The target is the addiction module toxin RelE, from bacteria.

Target sequence: MDEGRTRAVTPAWAVEFHEDSDADCPVRDFLDALDRRRAKIVAVIGLLAERGPTLPFPYSSHVRGKVRELRAHYGKERYRVLYFAAPDGVFVLLHALRKSSSEIPEGDVRIAEGRMKRYLEQREGG

Starting nanobody, numbered sequentially along its chain: QVKLQQSGGGLVQPGGSLRLSCAASESISRSNPMGWYRQAPGNQRELVATIFGGYIIYYADSVKGRFTISRDNAKNTVYLQMNNLEPGDTAVYYCNLRRFLGAGDYYDYWGQGTQVTVSS

This is the structural model for those sequences.
């Protein structure tokens, strides 16, 4: 009982929910629609906040370009949160889904990529 | 400079309850953790609970099931509901705001401290 498993977890990495507007926060909306399943997904988001870039498989995996996935399950149900590491070191949660096939659908990946582009454009204009 | 104003501590018998509050002097992003640490005499300051993003909550093992952290972003306030208090919970409780500076670096702001005493 001398590893981090028994210690209080202290977030060391910023995690941000992407918003297209104050009322349009898709990952939060996805989580709000869940009940008992939510805790499993939130736990993996917490691991990202603790471990940052060192979060290993099976919790995180590459998807395409800069887009990565957080991986959670509830029983046999598989959940994914698509995210990226922004240049300022913030991990930005872009899109969440319940996975029903072996691969993340192209449409979901493109949604995440579009949100990432909008996030980065907001920073360049700022 | 953000200021954190705490309230709500006091003296309580074992098994009792208290609620701590901490208000930030300005609007704070949900991305930045707010939380509670505590320090008993002779001990290091330890994390009790932290919350960020509205959903990500950590508790020390010693308080799980008894303490509940919550955050009202509109009021820039974090709360700690402490139930079934034990003498081992006696400590000064400090509100914390952690601002991330990037690349794993951060700056911590601290409240003034609130004494909680659980007398046997």
């Amino acid at each position: 009982m001398d590893e981090g498993r028994t210690r209080a977890v202290t977030p060391a990495w910023a995690v941000e929910f992407h918003e297209d507007s104050d009322a349009d926060c898709p990952v939060r909306d996805f989580l709000d629609a869940l009940d008992r399943r939510r805790a499993k997904i939130v736990a993996v988001i917490g691991l990202l906040a603790e471990r940052g870039p060192t979060l290993p498989f099976p919790y995180s995996s590459h998807v395409r370009g800069k887009v990565r996935e957080l991986r959670a399950h509830y029983g046999k149900e598989r959940y994914r949160v698509l995210y990226f590491a922004a240049p300022d070191g913030v991990f930005v949660l872009l899109h969440a889904l319940r996975k029903s096939s072996s691969e993340i659908p192209e449409g979901d990946v493109r949604i995440a990529e579009g949100r990432m582009k909008r996030y980065l454009e907001q920073r360049e204009g700022g | 400079q953000v200021k954190l104003q705490q309230s709500g501590g006091g003296l309580v018998q074992p098994g009792g309850s208290l609620r701590l509050s901490c208000a930030a002097s300005e609007s704070i992003s949900r991305s930045n953790p707010m939380g509670w640490y505590r320090q008993a005499p002779g001990n290091q300051r330890e994390l009790v609970a932290t919350i960020f993003g509205g959903y990500i909550i950590y508790y020390a093992d010693s308080v799980k099931g008894r303490f509940t952290i919550s955050r009202d972003n509109a009021k820039n306030t974090v709360y700690l509901q402490m139930n079934n208090l034990e003498p081992g919970d006696t400590a000064v409780y400090y509100c914390n705001l952690r601002r991330f500076l990037g690349a794993g670096d951060y700056y911590d702001y601290w409240g003034q401290g609130t004494q909680v005493t659980v007398s046997s």

Everything said here about structure and binding is a computed prediction, and nothing has been measured in a laboratory.

## Trial 1: Gly54Leu, Ile56Glu, Gly104Tyr

The baseline, the design against which each candidate is judged, is for now the starting nanobody. Its modelled placement on the toxin is too uncertain to say what any residue touches. This candidate changes two positions in the second binding loop (CDR2), Gly54Leu and Ile56Glu, and one in the third (CDR3), Gly104Tyr.

Computationally, the candidate binds unfavorably compared with the baseline. Its own placement is equally uncertain, so no contact accounts for the result. One plausible cost is Ile56Glu, which puts a charge where a greasy side chain was, but the three changes cannot be separated.

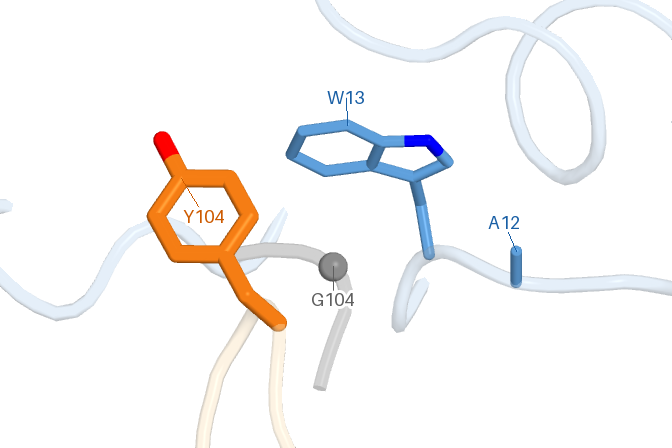
Close-up of Gly104Tyr near target residues Ala12 and Trp13, with the old side chain in gray, the new one in orange and the target's residues in blue. Dashes in these pictures mark polar contacts in a single prediction; the text counts only contacts that most of the models share.

## Trial 2: Ser31Arg, Gly53Trp, Arg98Leu

The baseline is still the starting nanobody. Ser31Arg adds a positive charge in the first binding loop (CDR1), Gly53Trp adds a large aromatic ring in CDR2, and Arg98Leu removes a positive charge from CDR3. What the old residues touch remains unresolved.

The candidate is predicted to associate less readily than the baseline. The new side chains have no dependable placement either, so the contacts offer no explanation, and the loss belongs to the trio as a whole.

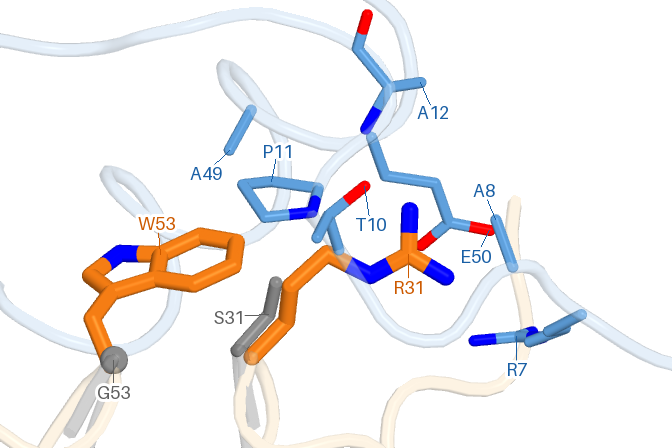
Close-up of Ser31Arg and Gly53Trp, with the old binder laid onto the new pose, near target residues Arg7, Ala8, Thr10, Pro11, Ala12, Ala49 and Glu50.

## Trial 3: Tyr55Phe, Arg98Pro, Ala103Glu

Against the same baseline, Tyr55Phe strips a hydroxyl from a CDR2 ring, Arg98Pro replaces a charged CDR3 side chain with a rigid one, and Ala103Glu adds a negative charge further along CDR3. The old contacts are again unknown.

Relative to the baseline, predicted binding deteriorates. No reliable new contacts emerge. Tyr55Phe is a small change and the other two are drastic, but that is no proof of where the harm lies.

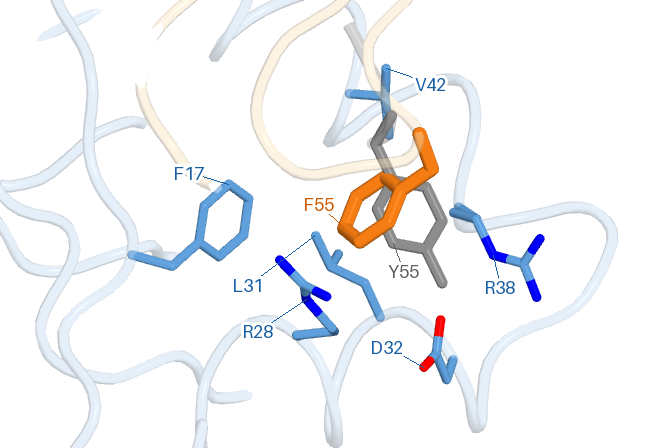
Close-up of Tyr55Phe near target residues Phe17, Arg28, Leu31, Asp32, Arg38 and Val42.

## Trial 4: Arg30Tyr, Phe52Ala, Arg98Glu

This candidate swaps a CDR1 charge for an aromatic ring (Arg30Tyr), cuts a CDR2 ring down to a methyl group (Phe52Ala) and reverses the charge at position 98 in CDR3 (Arg98Glu). The baseline, unchanged, still gives no firm contacts for any of them.

The predicted outcome, measured against the baseline, is a loss. The candidate's placement is uncertain too. Losing a large nonpolar surface at position 52 may contribute, as may the reversed charge, but the trial isolates neither.

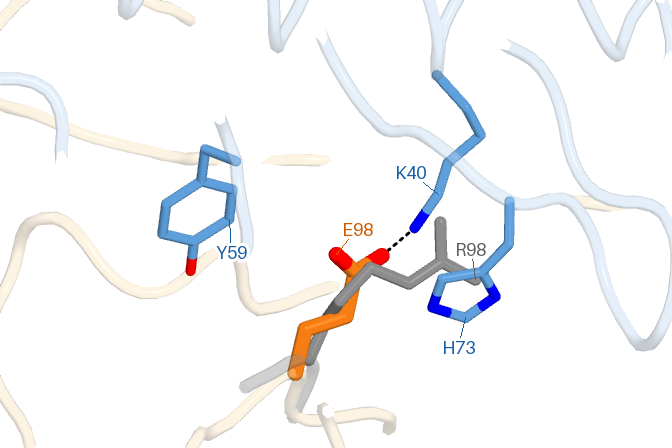
Close-up of Arg98Glu, with the old binder laid onto the new pose, near target residues Lys40, Tyr59 and His73.

## Trial 5: Pro33Arg, Arg98Gln, Phe100Arg

Here Pro33Arg brings a positive charge into CDR1, Arg98Gln removes one from CDR3 while keeping a polar side chain, and Phe100Arg trades a CDR3 ring for a charge. The baseline is the same, its contacts still undefined.

Computationally, the candidate binds comparably to the baseline, so nothing is carried forward. No trustworthy contacts appear. Gains and losses among the three could be cancelling, or none may matter much in so uncertain a placement.

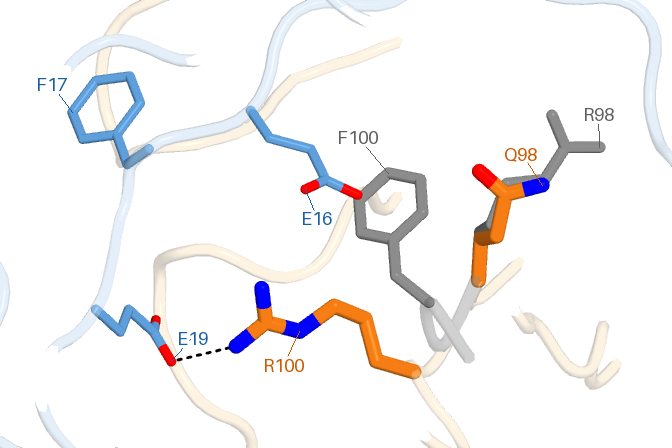
Close-up of Phe100Arg and Arg98Gln, with the old binder laid onto the new pose, near target residues Glu16, Phe17 and Glu19.

## Trial 6: Gly54Glu

A single change gives CDR2 a longer, negatively charged side chain in place of glycine. In the baseline, Gly54 has no contact that can be named with confidence.

The candidate is predicted to associate less readily than the baseline. Glu54 has no dependable position, and so no identified partner for its charge. An unpaired charge near a binding surface is usually costly, which may be the reason.

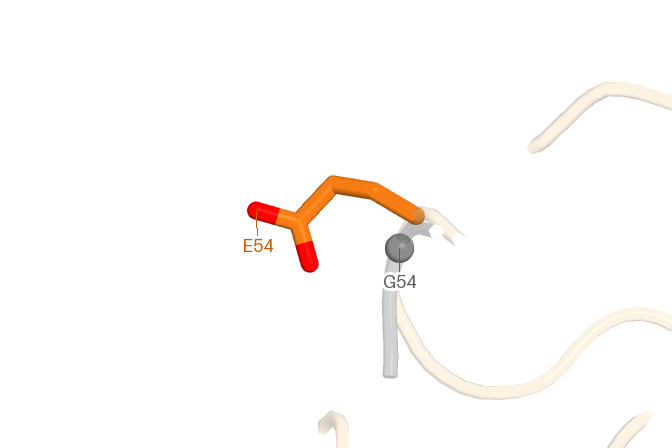
Close-up of Gly54Glu, with the old binder laid onto the new pose and no target residue close enough to be drawn.

## Trial 7: Tyr58Met

This change, at the end of CDR2, replaces an aromatic, hydroxyl-bearing side chain with a flexible, nonpolar one. What Tyr58 touches in the baseline is unclear.

Relative to the baseline, predicted binding improves. Met58 settles against the target's Val9, and a nonpolar side chain beside a valine is a natural match, which probably helps. Tyr58Met is carried forward, and the new baseline has contacts that can be described.

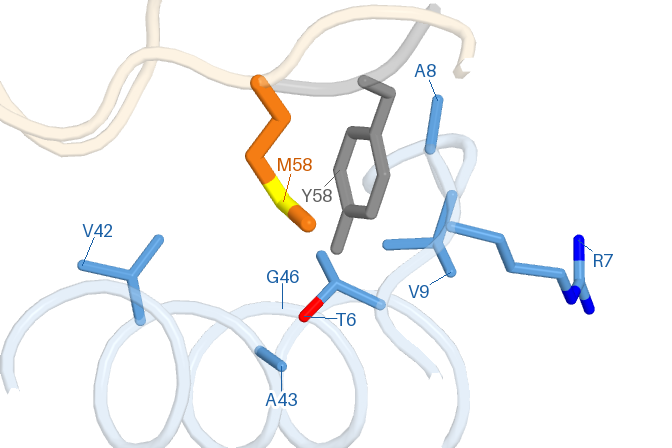
Close-up of Tyr58Met near target residues Thr6, Arg7, Ala8, Val9, Val42, Ala43 and Gly46.

## Trial 8: Gly53Leu

In the baseline, Gly53 of CDR2 only grazes the target's Val15 and Phe17. The change gives it a branched, greasy side chain.

The predicted outcome, with the baseline as the point of comparison, is a wash. Leu53 does rest on Val15, Glu16 and Phe17, and the binder's Arg98 hydrogen-bonds to Thr10. But Tyr55 gives up hydrogen bonds to Glu19 and Arg28, Ile56 leaves Phe17, and the binder's Arg30 comes close to the like-charged Arg28. The losses plausibly offset the gains. The baseline stays as it is.

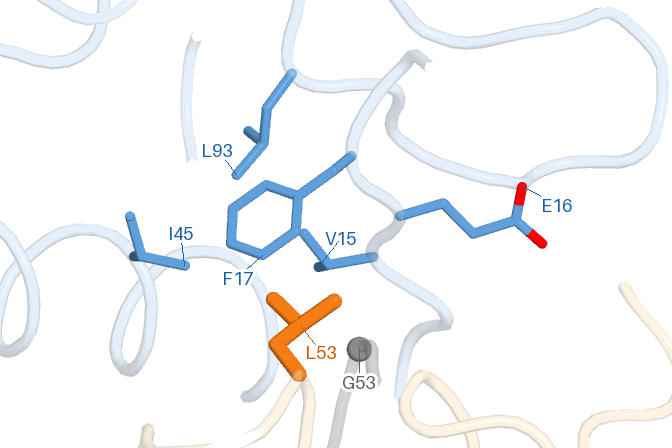
Close-up of Gly53Leu near target residues Val15, Glu16, Phe17, Ile45 and Leu93.

## Trial 9: Gly54Glu

The change from trial 6 is tried again, now beside Met58. Gly54 has no lasting contact with the target in this baseline.

Computationally, the candidate binds far less favorably than the baseline. The confident placement is lost as well, so there are no new contacts to examine. As before, a charge without a visible partner is a reasonable suspect.

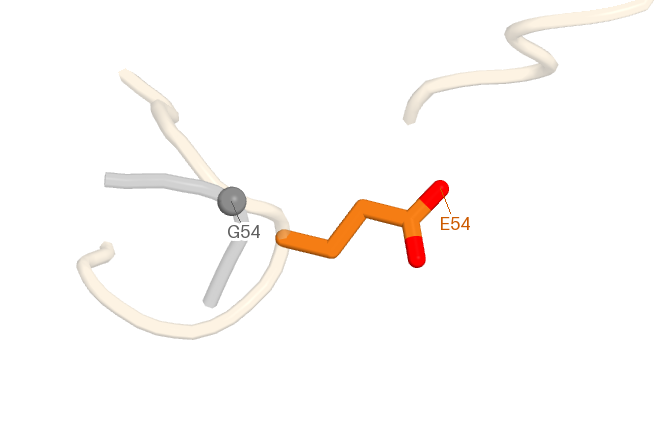
Close-up of Gly54Glu, with the variant laid onto the earlier design's pose and no target residue close enough to be drawn.

## Trial 10: Arg98Lys

Arg98, in CDR3, uses its side chain to hydrogen-bond to the backbone of the target's Pro11. Lysine keeps the positive charge but has a different end group.

The candidate is predicted to associate less readily than the baseline. Lys98 has no reliable contact. Since the charge is conserved, charge alone seems not to be enough here; arginine's broader hydrogen-bonding group may be what matters.

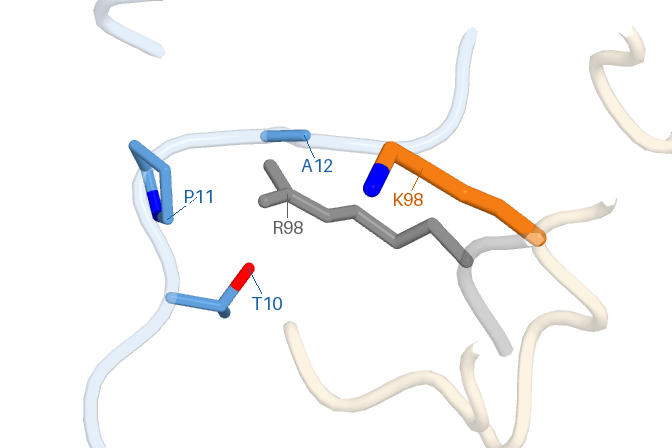
Close-up of Arg98Lys near target residues Thr10, Pro11 and Ala12.

## Trial 11: Pro33Glu, Thr50Phe, Arg98Lys

Three changes meet around one target residue. In the baseline, Pro33 of CDR1 lies against Pro11, Thr50 of CDR2 brushes Val9 and Pro11, and Arg98 hydrogen-bonds to the backbone of Pro11.

Relative to the baseline, predicted binding deteriorates badly, and no dependable contacts remain. Arg98Lys alone already carries a predicted loss. The larger drop suggests that Pro33Glu, Thr50Phe or both add to it, perhaps by placing charge or bulk beside a proline.

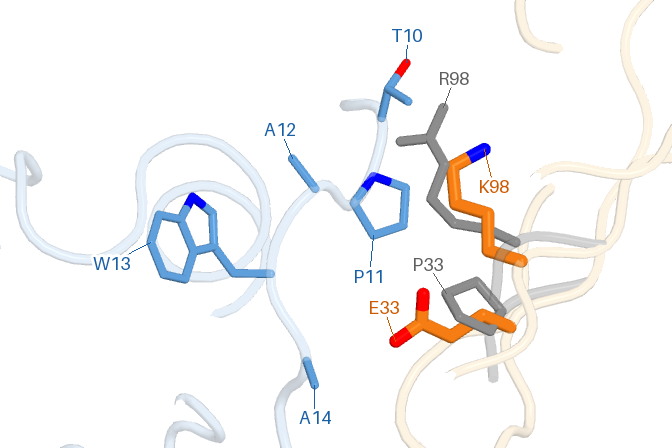
Close-up of Arg98Lys and Pro33Glu, with the variant laid onto the earlier design's pose, near target residues Thr10, Pro11, Ala12, Trp13 and Ala14.

## Trial 12: Gly53Leu, Tyr55Leu, Ala103Pro

Gly53Leu returns with two companions. In the baseline, Gly53 grazes Val15 and Phe17; Tyr55 lies against Phe17, Cys25 and Arg28 and hydrogen-bonds to Glu19 and Arg28; Ala103 of CDR3 lightly meets Trp13.

The predicted outcome, set against the baseline, is a gain. Leu53 covers Val15, Glu16 and Phe17, Leu55 keeps only Phe17, and Pro103 sits against Asp88 and Gly89. Gly53Leu alone is neutral, so the gain probably depends on Tyr55Leu, Ala103Pro or the combination. All three join the baseline.

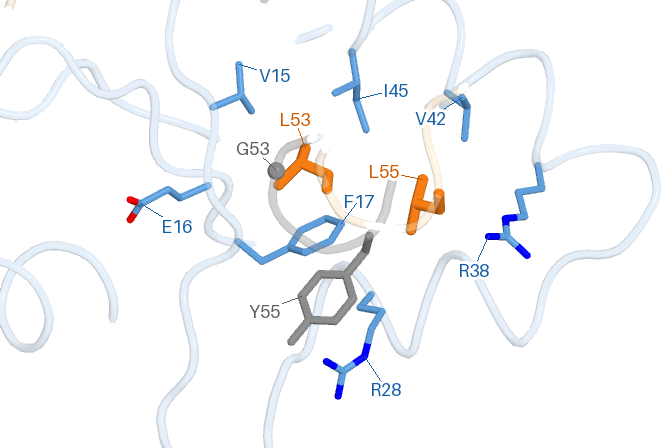
Close-up of Tyr55Leu and Gly53Leu near target residues Val15, Glu16, Phe17, Arg28, Arg38, Val42 and Ile45.

## Trial 13: Gly104Val

Gly104, in CDR3, has only light contact with the target's Ala12 and Trp13. Valine adds a compact, branched side chain.

Computationally, the candidate binds unfavorably compared with the baseline. Val104 does gain contact with Trp13, as does Pro103, but the binder's Tyr106 lets go of Ala12. Added bulk may disturb its neighbors, though the contacts do not settle the matter.

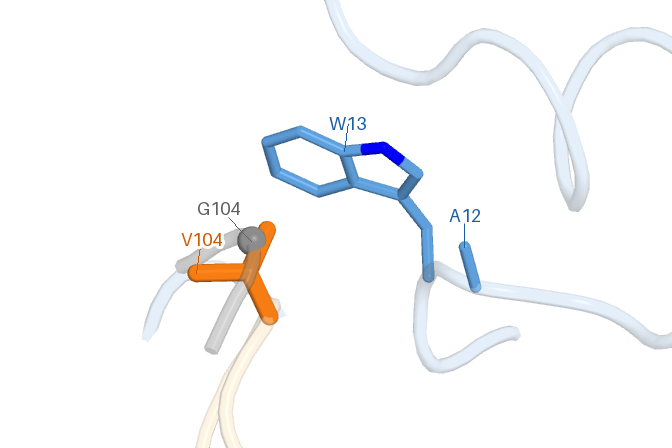
Close-up of Gly104Val near target residues Ala12 and Trp13.

## Trial 14: Leu53Asn, Phe100Met, Gly104Ile

In the baseline, Leu53 covers Val15, Glu16 and Phe17, Phe100 of CDR3 spans Pro11, Ala12, Trp13 and Ala14, and Gly104 brushes Ala12 and Trp13. The candidate makes the first polar, removes the second's ring and adds bulk at the third.

The candidate is predicted to associate far less readily than the baseline, with no confident contacts left. Losing greasy and aromatic surface from a nonpolar patch fits this result, but the shares of the three changes are unknown.

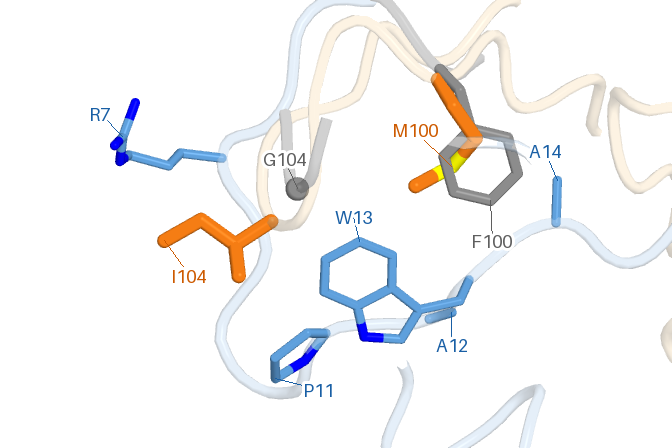
Close-up of Phe100Met and Gly104Ile near target residues Arg7, Pro11, Ala12, Trp13 and Ala14.

## Trial 15: Pro33Phe, Leu55Trp, Arg98Leu

Pro33 lies against Pro11, Leu55 against Phe17, and Arg98 against Thr10 while hydrogen-bonding to the backbone of Pro11. The candidate puts larger aromatic rings at the first two positions and a nonpolar side chain at the third.

Relative to the baseline, predicted binding deteriorates sharply, and the placement becomes unreliable. Leucine cannot replace arginine's side-chain hydrogen bond, a likely part of the cost; the rings may add crowding.

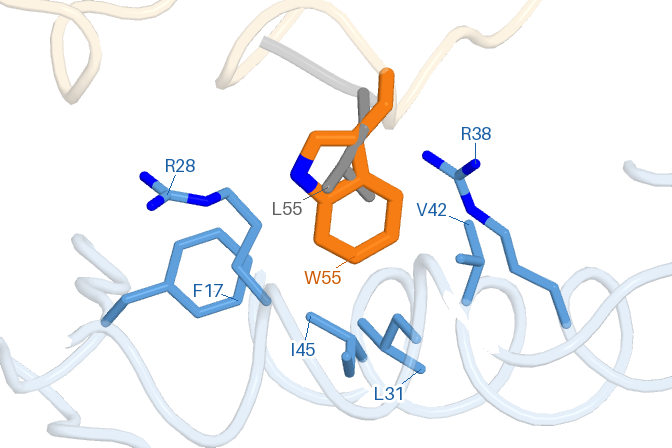
Close-up of Leu55Trp, with the variant laid onto the earlier design's pose, near target residues Phe17, Arg28, Leu31, Arg38, Val42 and Ile45.

## Trial 16: Ser31Gln, Gly54Glu, Tyr106Phe

Ser31 of CDR1 grazes Val15 and Glu16, Gly54 has no steady partner, and Tyr106 of CDR3 rests on Ala12. The candidate lengthens the first, charges the second and removes the third's hydroxyl.

The predicted outcome, compared with the baseline, is a gain. Glu54 now forms a salt bridge with the target's Arg28, Gln31 makes light contact with Ala14, Val15, Glu16 and Val90, and Phe106 stays on Ala12, while Leu55 loses Phe17. The paired charge plausibly helps, although the trial does not isolate it. All three changes are carried forward.

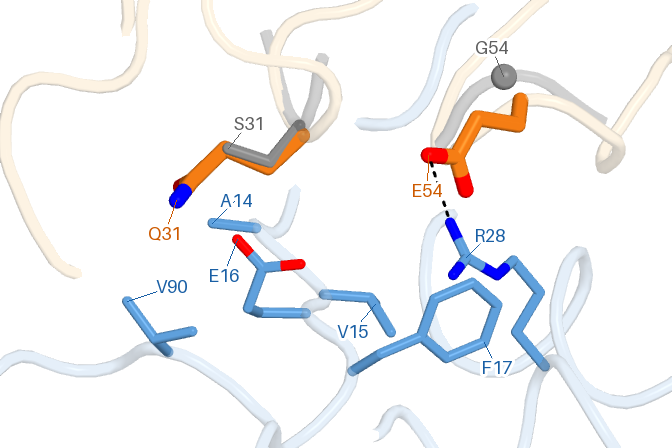
Close-up of Ser31Gln and Gly54Glu near target residues Ala14, Val15, Glu16, Phe17, Arg28 and Val90.

## Trial 17: Tyr59Phe

Tyr59, at the edge of CDR2, just reaches the target's Ala8. The change removes only its hydroxyl.

Computationally, the candidate binds favorably compared with the baseline. Phe59 itself has no steady contact, but Leu55 regains Phe17. That recovery may contribute; the contacts at position 59 do not explain the gain. Tyr59Phe is kept.

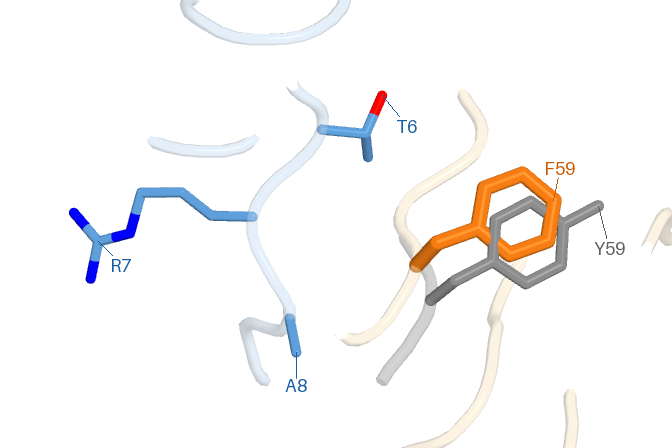
Close-up of Tyr59Phe near target residues Thr6, Arg7 and Ala8.

## What this target wants from a binder

The trial 17 candidate is the best overall, and is predicted to bind far better than the starting nanobody. It carries Ser31Gln, Gly53Leu, Gly54Glu, Tyr55Leu, Tyr58Met, Tyr59Phe, Ala103Pro and Tyr106Phe.

Final sequence: QVKLQQSGGGLVQPGGSLRLSCAASESISRQNPMGWYRQAPGNQRELVATIFLELIIMFADSVKGRFTISRDNAKNTVYLQMNNLEPGDTAVYYCNLRRFLGPGDFYDYWGQGTQVTVSS

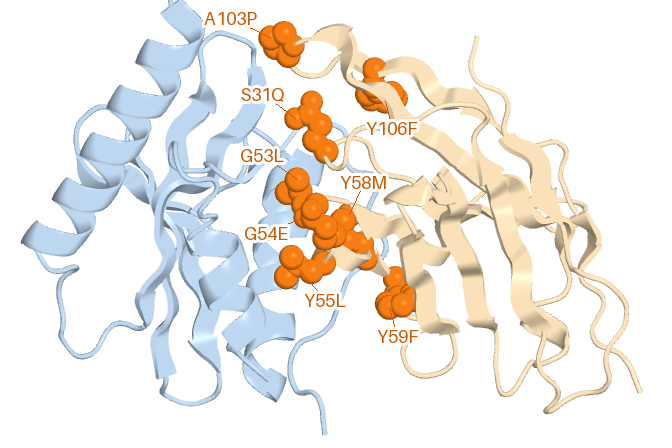
The whole final complex, with the target in pale blue, the binder in pale orange and the side chains that differ from the start as orange spheres.

The predictions favor nonpolar side chains across most of the interface. In CDR2, Leu53 covers Val15, Glu16 and Phe17, Leu55 meets Phe17, Arg28 and Leu31, Ile56 reaches Val42 and Ile45, and Met58 touches Val9, Pro11 and Gly46. Of these, only Tyr58Met is shown to help by itself; Gly53Leu alone is neutral. In CDR3, Phe100 spans Pro11 to Ala14, and Pro103 and Phe106 add smaller contacts.

Polar groups appear to need a definite partner. Arg98 is best kept for its hydrogen bond to the backbone of Pro11: lysine alone is predicted to be worse, and among the grouped replacements only the one with glutamine, tried while the placement was still uncertain, breaks even. Glu54 pairs with Arg28, yet the same change is predicted to hurt in two earlier backgrounds, so its value depends on its surroundings. Arg30 pairs with Glu16 and Glu19, at the price of sitting near the like-charged Arg28.

The predictions advise against bulk at Gly104, where valine alone is unfavorable and tyrosine and isoleucine appear only in losing groups. They also urge caution with glutamate or phenylalanine at Pro33 and with phenylalanine at Thr50, though those changes were never tested alone.